Nanobody mutations against a Termititenax Smr domain protein

Target, from a putative Smr domain-containing protein of Termititenax: MLKIKRFDLHPYRPTVDEALVLVEQALLSAKRRGCKAVKIIHGCGKIRAELPEFLRGRYKFCAGDKFELFAEEGRAILTACPELAKDRDFNKYNAGITVVAL

Starting nanobody: QVQLQESGGGSVQAGGSLTLSCAASGYTGGINFRGWFRQAPGKENEGVAAILIAVDYITYADSVKGRFTISRDNAKDTVYLRMNSLKPEDTAIYYCASTSVRRRGGNFGLYWGQGTQVTVSS

In silico complex, binder last:
Amino acid sequence: MLKIKRFDLHPYRPTVDEALVLVEQALLSAKRRGCKAVKIIHGCGKIRAELPEFLRGRYKFCAGDKFELFAEEGRAILTACPELAKDRDFNKYNAGITVVAL
Amino acid sequence: QVQLQESGGGSVQAGGSLTLSCAASGYTGGINFRGWFRQAPGKENEGVAAILIAVDYITYADSVKGRFTISRDNAKDTVYLRMNSLKPEDTAIYYCASTSVRRRGGNFGLYWGQGTQVTVSS
């Protein structure tokens, strides 16, 4: 069982609305399978801009450019799932991803 | 309730050394983060060093790498910051920080100490 699931939106070339549906399905599926977190790969465009509002109040999450221990969001996500410190995007300030704790 | 007490601050000449301590009390378990931050006059709070305990991951700000060492003593619930080769730009109030309590809704609280002054003169 994977503790951290990677979900890349690029192959789907989705609209924003399609992306949010895909993200919700991936998060629910990962949670059902016992994953601890999902790393969503979305790029630096409109999906990135819309995703925080979709996630707020539903999931703990961290934008990729805050995915480090000195940022509040990064501390929170890494406290919830310490294994994320081994992820290749940790401390890389990759604004094209969002990390979601389940 | 977690309380954090810093100690070991003071004044030192450039090139000198200090060791800061941060003792935690009221700890309830589940702490995964211990860290040091600093704030110089007129500047924003910046991270200095941190430990993510569950995976023994240690990180430093670039400005202090090779000069500062973070460590911990679990028997005393204490984290340390050994600061060598101090420079005037290290002058700041140093705060320790820790997480110990998961809030409902997935939010984590960060507890702060009151701070200890470090002054490095030329």

The site spans target helices, including Arg75, Thr79 and Pro82, and loops bearing Leu69, Phe70, Phe90 and Asn91. The nanobody meets it with all three CDR loops and its framework residue Phe37. Numbering runs sequentially along each chain, with no antibody scheme.

Every structure here, like every gain, loss or lack of effect, is computed rather than measured. All mutations are in the nanobody, and each mutant is made from and compared with the baseline, the best design so far.

Q: What does F108H, in CDR3, do to the starting design?

A: It is predicted to be neutral and is not kept. Phe108 rests against target Ala76, whereas histidine only grazes target Glu72. Binder Asn32 loses its hold on target Thr79, but binder Thr59 gains a hydrogen bond to target Asn91, so such shifts may cancel out.

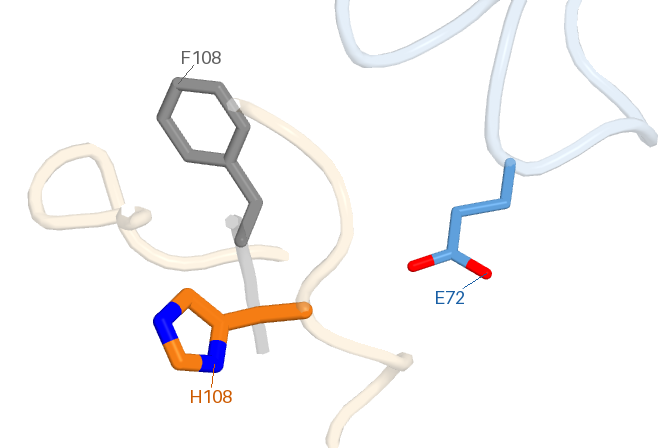
F108H near target Glu72, with the old binder laid onto the new pose, the old side chain gray, the new one orange and the target blue. Here and below, any dashes link polar atoms that lie close in one sampled model; the text follows the consensus of the predictions, so the two can differ.

Q: What about T99I with F108Y, both in CDR3?

A: The calculation shows no real preference, and the baseline stands. Ile99 packs against target Arg75 and Thr79, where threonine only brushes the latter, and Tyr108 keeps the contact with target Ala76. Losing the hydrogen bond from binder Asn32 may offset the added packing.

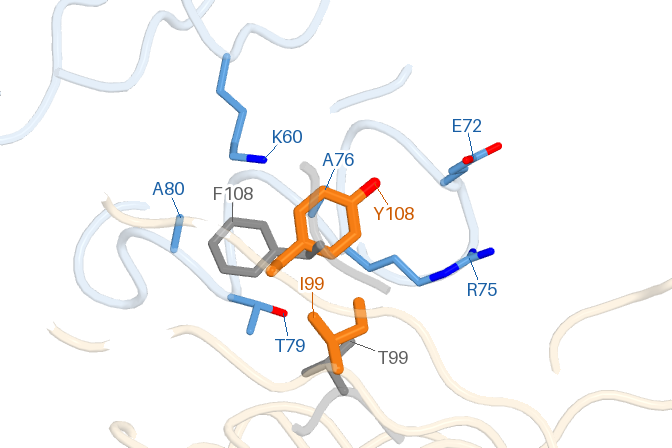
T99I and F108Y with target Arg75, Ala76 and Thr79.

Q: How do G30R and N32G fare in CDR1?

A: The modelled interface improves greatly, and this becomes the baseline. Gly30 has no steady contact, but Arg30 takes over Asn32's hydrogen bond to the backbone of target Thr79, which Gly32 now hardly touches. Removing a side chain at 32 may let the loop fit more comfortably, though neither mutation can be credited alone.

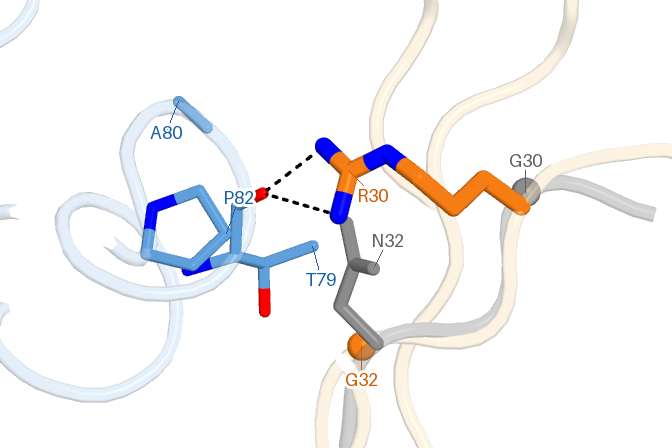
G30R and N32G with target Thr79, Ala80 and Pro82.

Q: What follows from G32D with L110V in CDR3?

A: A predicted loss, so both are dropped. Asp32 only skims target Thr79, as glycine does, and Val110 gives up leucine's faint contact with target Glu72 and Arg75. Binder Arg30 also loses its hydrogen bond, perhaps because aspartate disturbs CDR1.

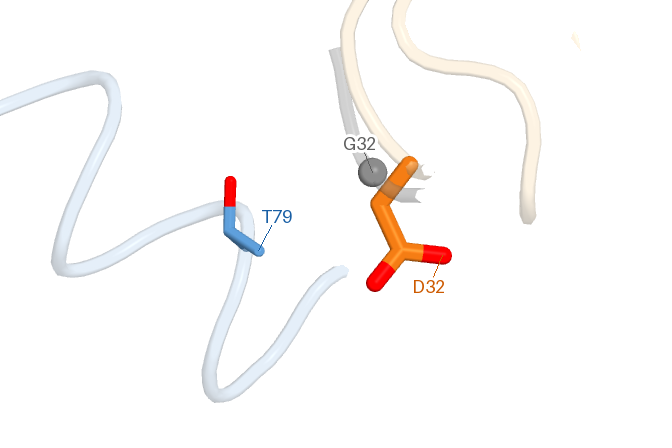
G32D beside target Thr79.

Q: How does F108H behave on the present baseline?

A: Here it is predicted to be deleterious. Phe108 lies against target Ala76 and Thr79, while the smaller, more polar histidine keeps only Thr79. Binder Arg30 and Thr99 also loosen their grip on that threonine, suggesting that the effect depends on the surrounding loops.

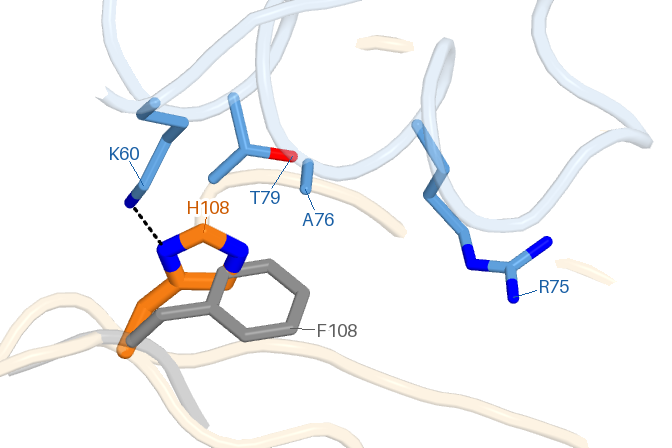
F108H with target Arg75, Ala76 and Thr79.

Q: What happens when T99I is paired with R102P in CDR3?

A: The pair is predicted to stabilize the complex and joins the baseline. Ile99 trades threonine's hydrogen bond to target Thr79 for packing that spans both Thr79 and Arg75. Binder Phe108 shifts from target Ala76 to Ala80, and binder Arg30 loses its hydrogen bond. Position 102 has no steady contact either way; proline may stiffen the loop, but its share is unknown.

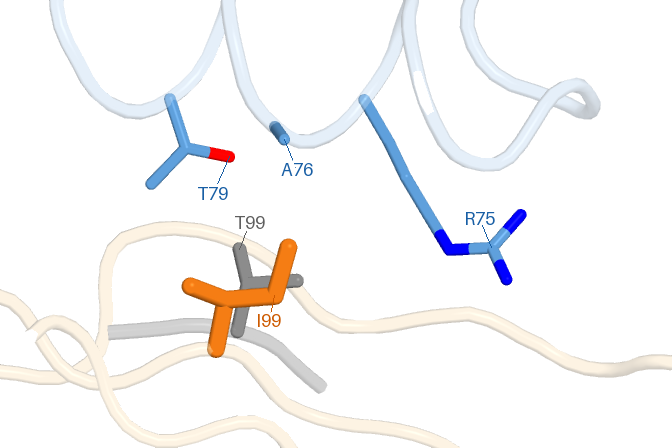
T99I with target Arg75, Ala76 and Thr79.

Q: And F108H together with its neighbor G109Y?

A: The modelled interface deteriorates. His108 retains phenylalanine's contacts with target Thr79 and Ala80, and Tyr109, like glycine, finds no lasting partner. Binder Phe37 comes away from target Arg75, but which mutation causes this is unclear.

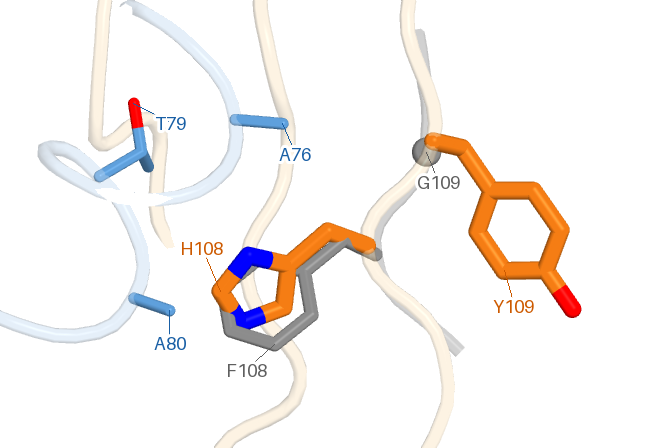
F108H and G109Y with target Ala76, Thr79 and Ala80.

Q: What do two glutamates, I99E and F108E, bring?

A: A large predicted loss. Glu99 forms a salt bridge with target Arg75 but gives up isoleucine's packing, and Glu108 leaves target Thr79 and Ala80. One charge pair apparently cannot repay the removal of two hydrophobic side chains.

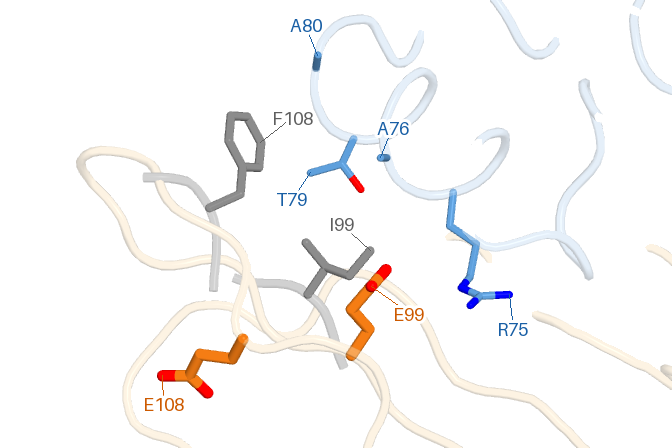
I99E and F108E with target Arg75, Thr79 and Ala80.

Q: What does G109Y do by itself?

A: It is disfavored by the calculation. Neither residue holds a contact with the target, so contacts do not explain this. CDR3 may need glycine's backbone freedom here.

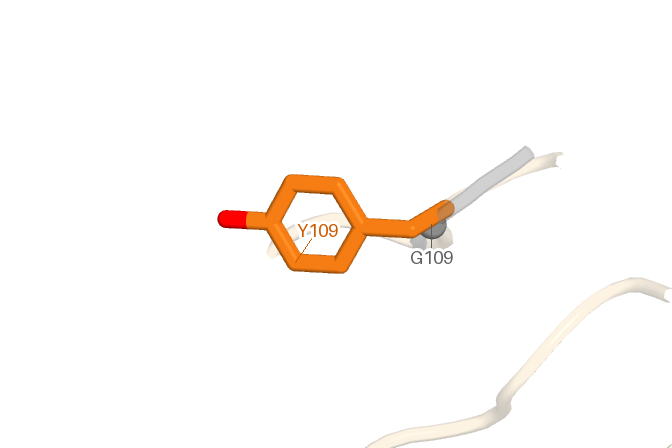
G109Y, with no target residue near enough to draw.

Q: What is the effect of T59S in CDR2?

A: The modelled interface is about unchanged, and threonine stays. Serine sits against target Leu69 and Phe70 just as threonine does, so the extra methyl group seems dispensable.

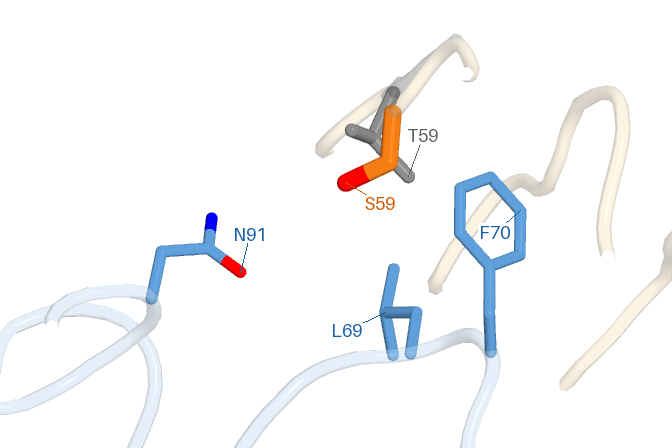
T59S with target Leu69, Phe70 and Asn91.

Q: How does CDR2 respond to Y57R?

A: The mutation is predicted to destabilize the complex severely. Tyr57 lies against target Leu69 and Phe90 and hydrogen-bonds to Asn91. Arginine keeps Phe90 and both touches target Ala85 and bonds to its backbone, but loses the other two partners. A likely cost is placing a charge in this largely nonpolar patch.

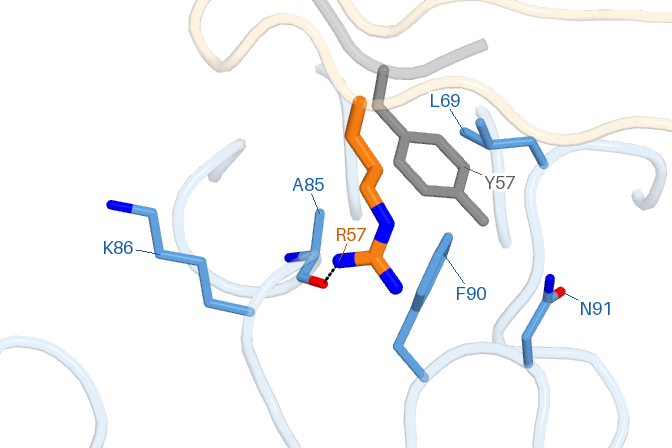
Y57R with target Leu69, Ala85, Phe90 and Asn91.

Q: What comes of shortening a CDR3 side chain with L110A?

A: It is predicted to be beneficial and is carried into the baseline. Neither leucine nor alanine makes steady contact with the target in this setting, so the contacts leave the gain unexplained.

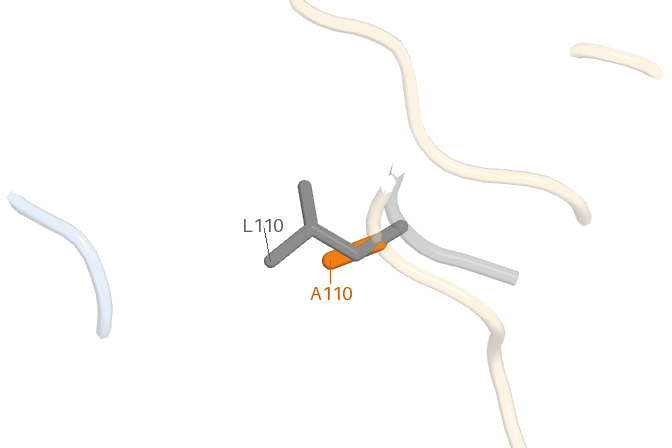
L110A, with no target residue near enough to draw.

Q: What about F33N in CDR1 with Y57W?

A: The calculation strongly disfavors this mutant and cannot place it reliably on the target, so its contacts are unknown. In the baseline, Phe33 bridges target Leu69 and Arg75. Losing that ring, adding bulk at 57, or both could be responsible.

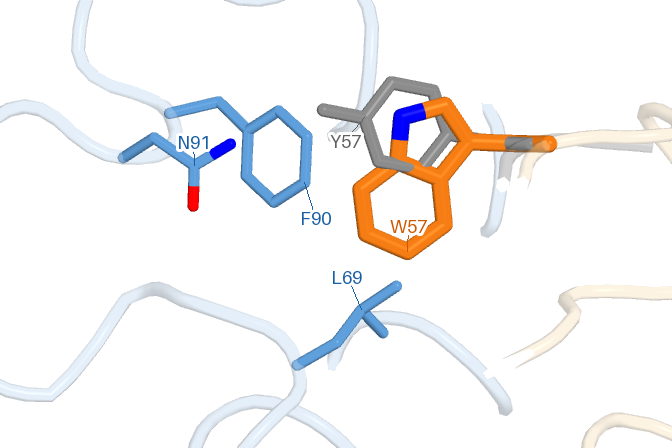
Y57W, laid onto the earlier design's pose, with target Leu69, Phe90 and Asn91.

Q: How do V101F and F108Y work out in CDR3?

A: They are predicted to be deleterious. Phe101 settles against target Thr79, which valine scarcely reaches, while Tyr108 exchanges target Thr79 and Ala80 for Ala76. The two rings may compete for the same stretch of helix.

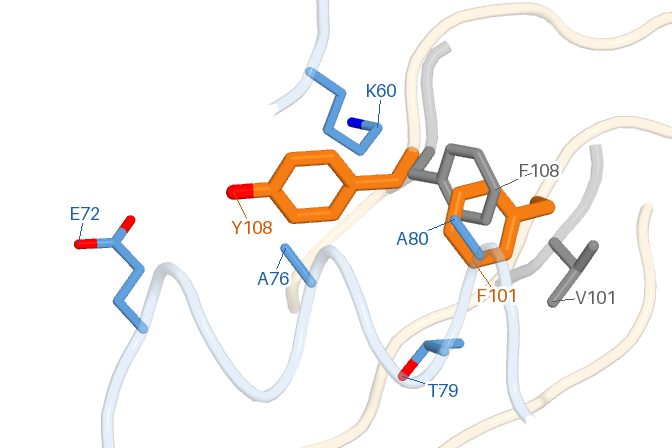
V101F and F108Y with target Ala76, Thr79 and Ala80.

Q: What does R30Y with Y57T do?

A: The pair is predicted to be neutral and is not adopted. Position 30 has no steady contact before or after. Thr57 touches target Ala85 and Phe90, giving up tyrosine's contacts with Leu69 and Asn91, and binder Leu52 gains target Thr79. The tyrosine's hydrogen bond thus appears replaceable.

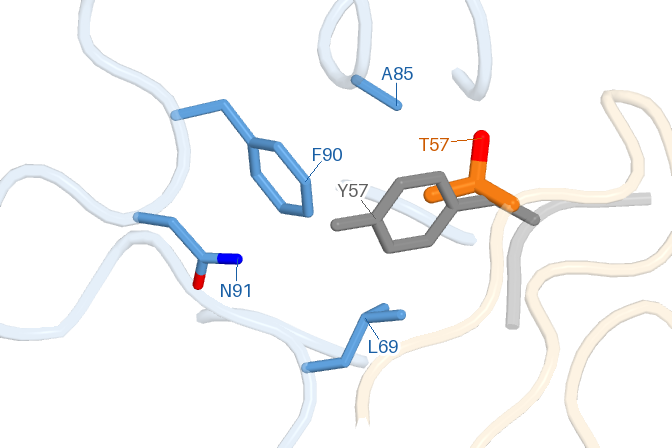
Y57T with target Leu69, Ala85, Phe90 and Asn91.

Q: What happens with G32V alone?

A: The modelled interface deteriorates sharply. Valine packs against target Thr79, which glycine merely grazes, while binder Ala50 loses target Phe70. A branched side chain may strain CDR1 or nudge the nanobody out of position, outweighing the added contact.

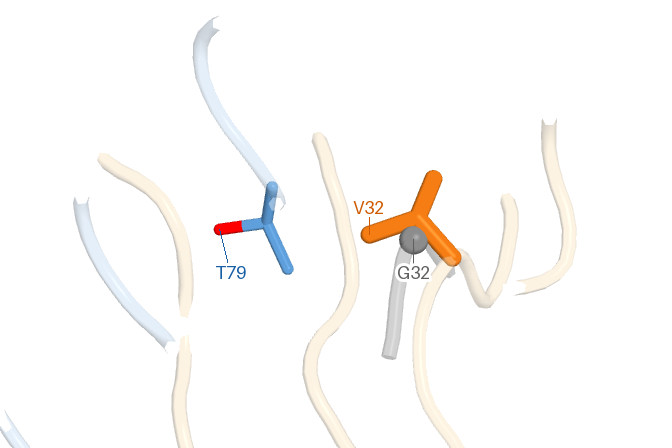
G32V beside target Thr79.

Q: And G32R combined with I99V?

A: This is a large predicted loss. Arg32 comes against target Thr79, while Val99, one carbon shorter than isoleucine, keeps Thr79 but loses target Arg75. Binder Ala50 parts from target Leu69 and Phe70. Crowding at 32 would fit again, though either mutation may contribute.

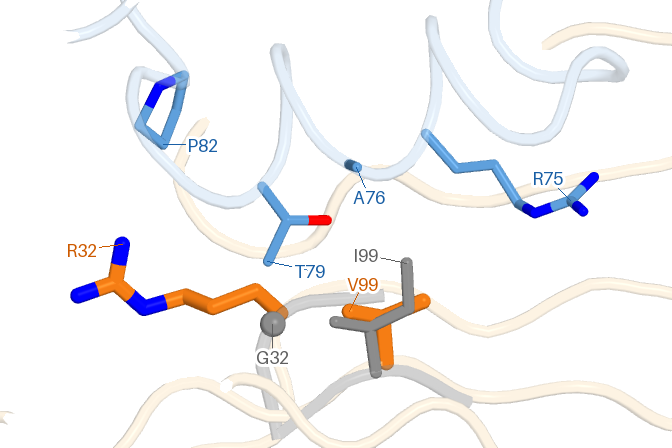
G32R and I99V with target Arg75, Thr79 and Pro82.

Q: How does Y57I fare alongside N107D in CDR3?

A: The calculation rates them level with the baseline, which stays. Ile57 leaves target Leu69 and Asn91 and rests on Ala85 and Phe90, while position 107 has no steady contact either way. Threonine and arginine at 57 touch the same pair, suggesting that arginine's problem is its charge or length.

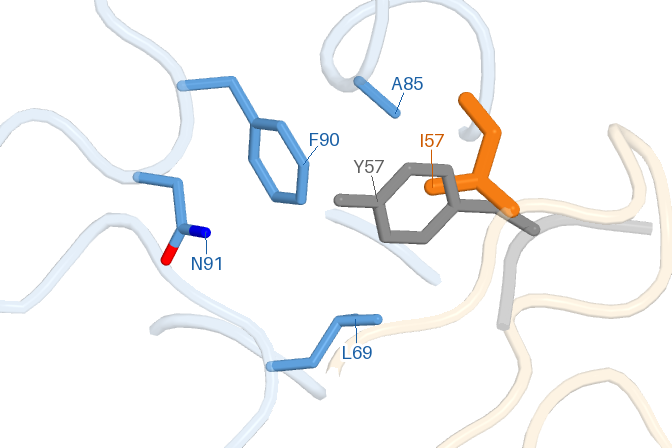
Y57I with target Leu69, Ala85, Phe90 and Asn91.

Q: What results from F33D with L52A in CDR2?

A: The pair is predicted to be highly deleterious, and no dependable binding arrangement emerges. In the baseline, Phe33 covers target Leu69 and Arg75, and Leu52 covers target Leu69, Leu78 and Pro82. Replacing both probably strips out the hydrophobic center of the interface.

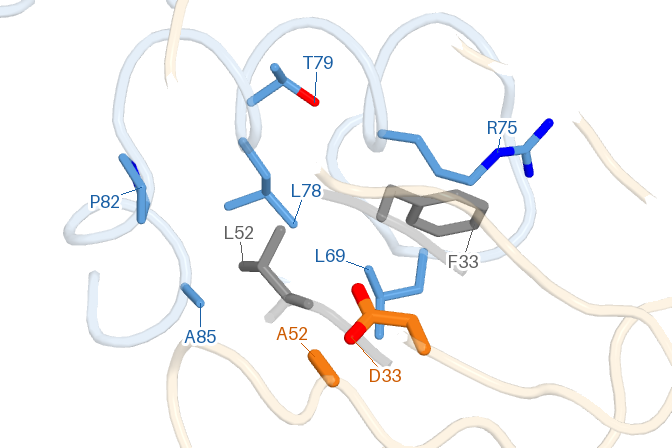
F33D and L52A with target Leu69, Arg75, Leu78 and Pro82.

The best design overall carries G30R, N32G, T99I, R102P and L110A. It is a large predicted gain over the start, with a confidently modelled interface.

Its sequence: QVQLQESGGGSVQAGGSLTLSCAASGYTGRIGFRGWFRQAPGKENEGVAAILIAVDYITYADSVKGRFTISRDNAKDTVYLRMNSLKPEDTAIYYCASISVPRRGGNFGAYWGQGTQVTVSS

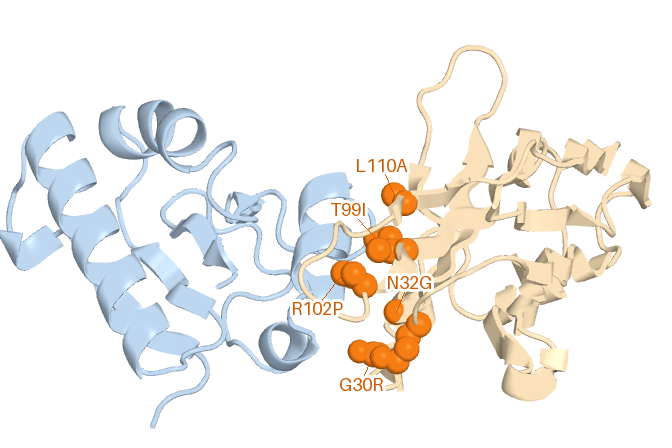
The whole final complex, with the target pale blue, the binder pale orange and the side chains that differ from the start as orange spheres.

Against this target, the predictions favor a broad, mostly hydrophobic binding face. Binder Phe33, Phe37, Ala50 and Leu52 together cover target Leu69, Phe70, Arg75 and Leu78, while binder Leu52, Ala54 and Val55 meet target Pro82. In CDR3, the favored design sets isoleucine at 99 against target Arg75 and Thr79, and phenylalanine at 108 against target Thr79 and Ala80. Binder position 57, beside target Phe90, suits an uncharged residue: tyrosine, or threonine or isoleucine in the pairs tried. Position 59 accepts threonine or serine.

The predictions also favor keeping some binder positions small, with glycine at 32 and 109 and alanine at 110. They argue against bulk at 32 even when it adds contact, against arginine at 57, and against histidine at 108 once CDR1 has changed. Trading the hydrophobic side chains at 33, 99 and 108 for acidic ones, or Phe33 for asparagine, is also best avoided, although that evidence comes from paired mutations.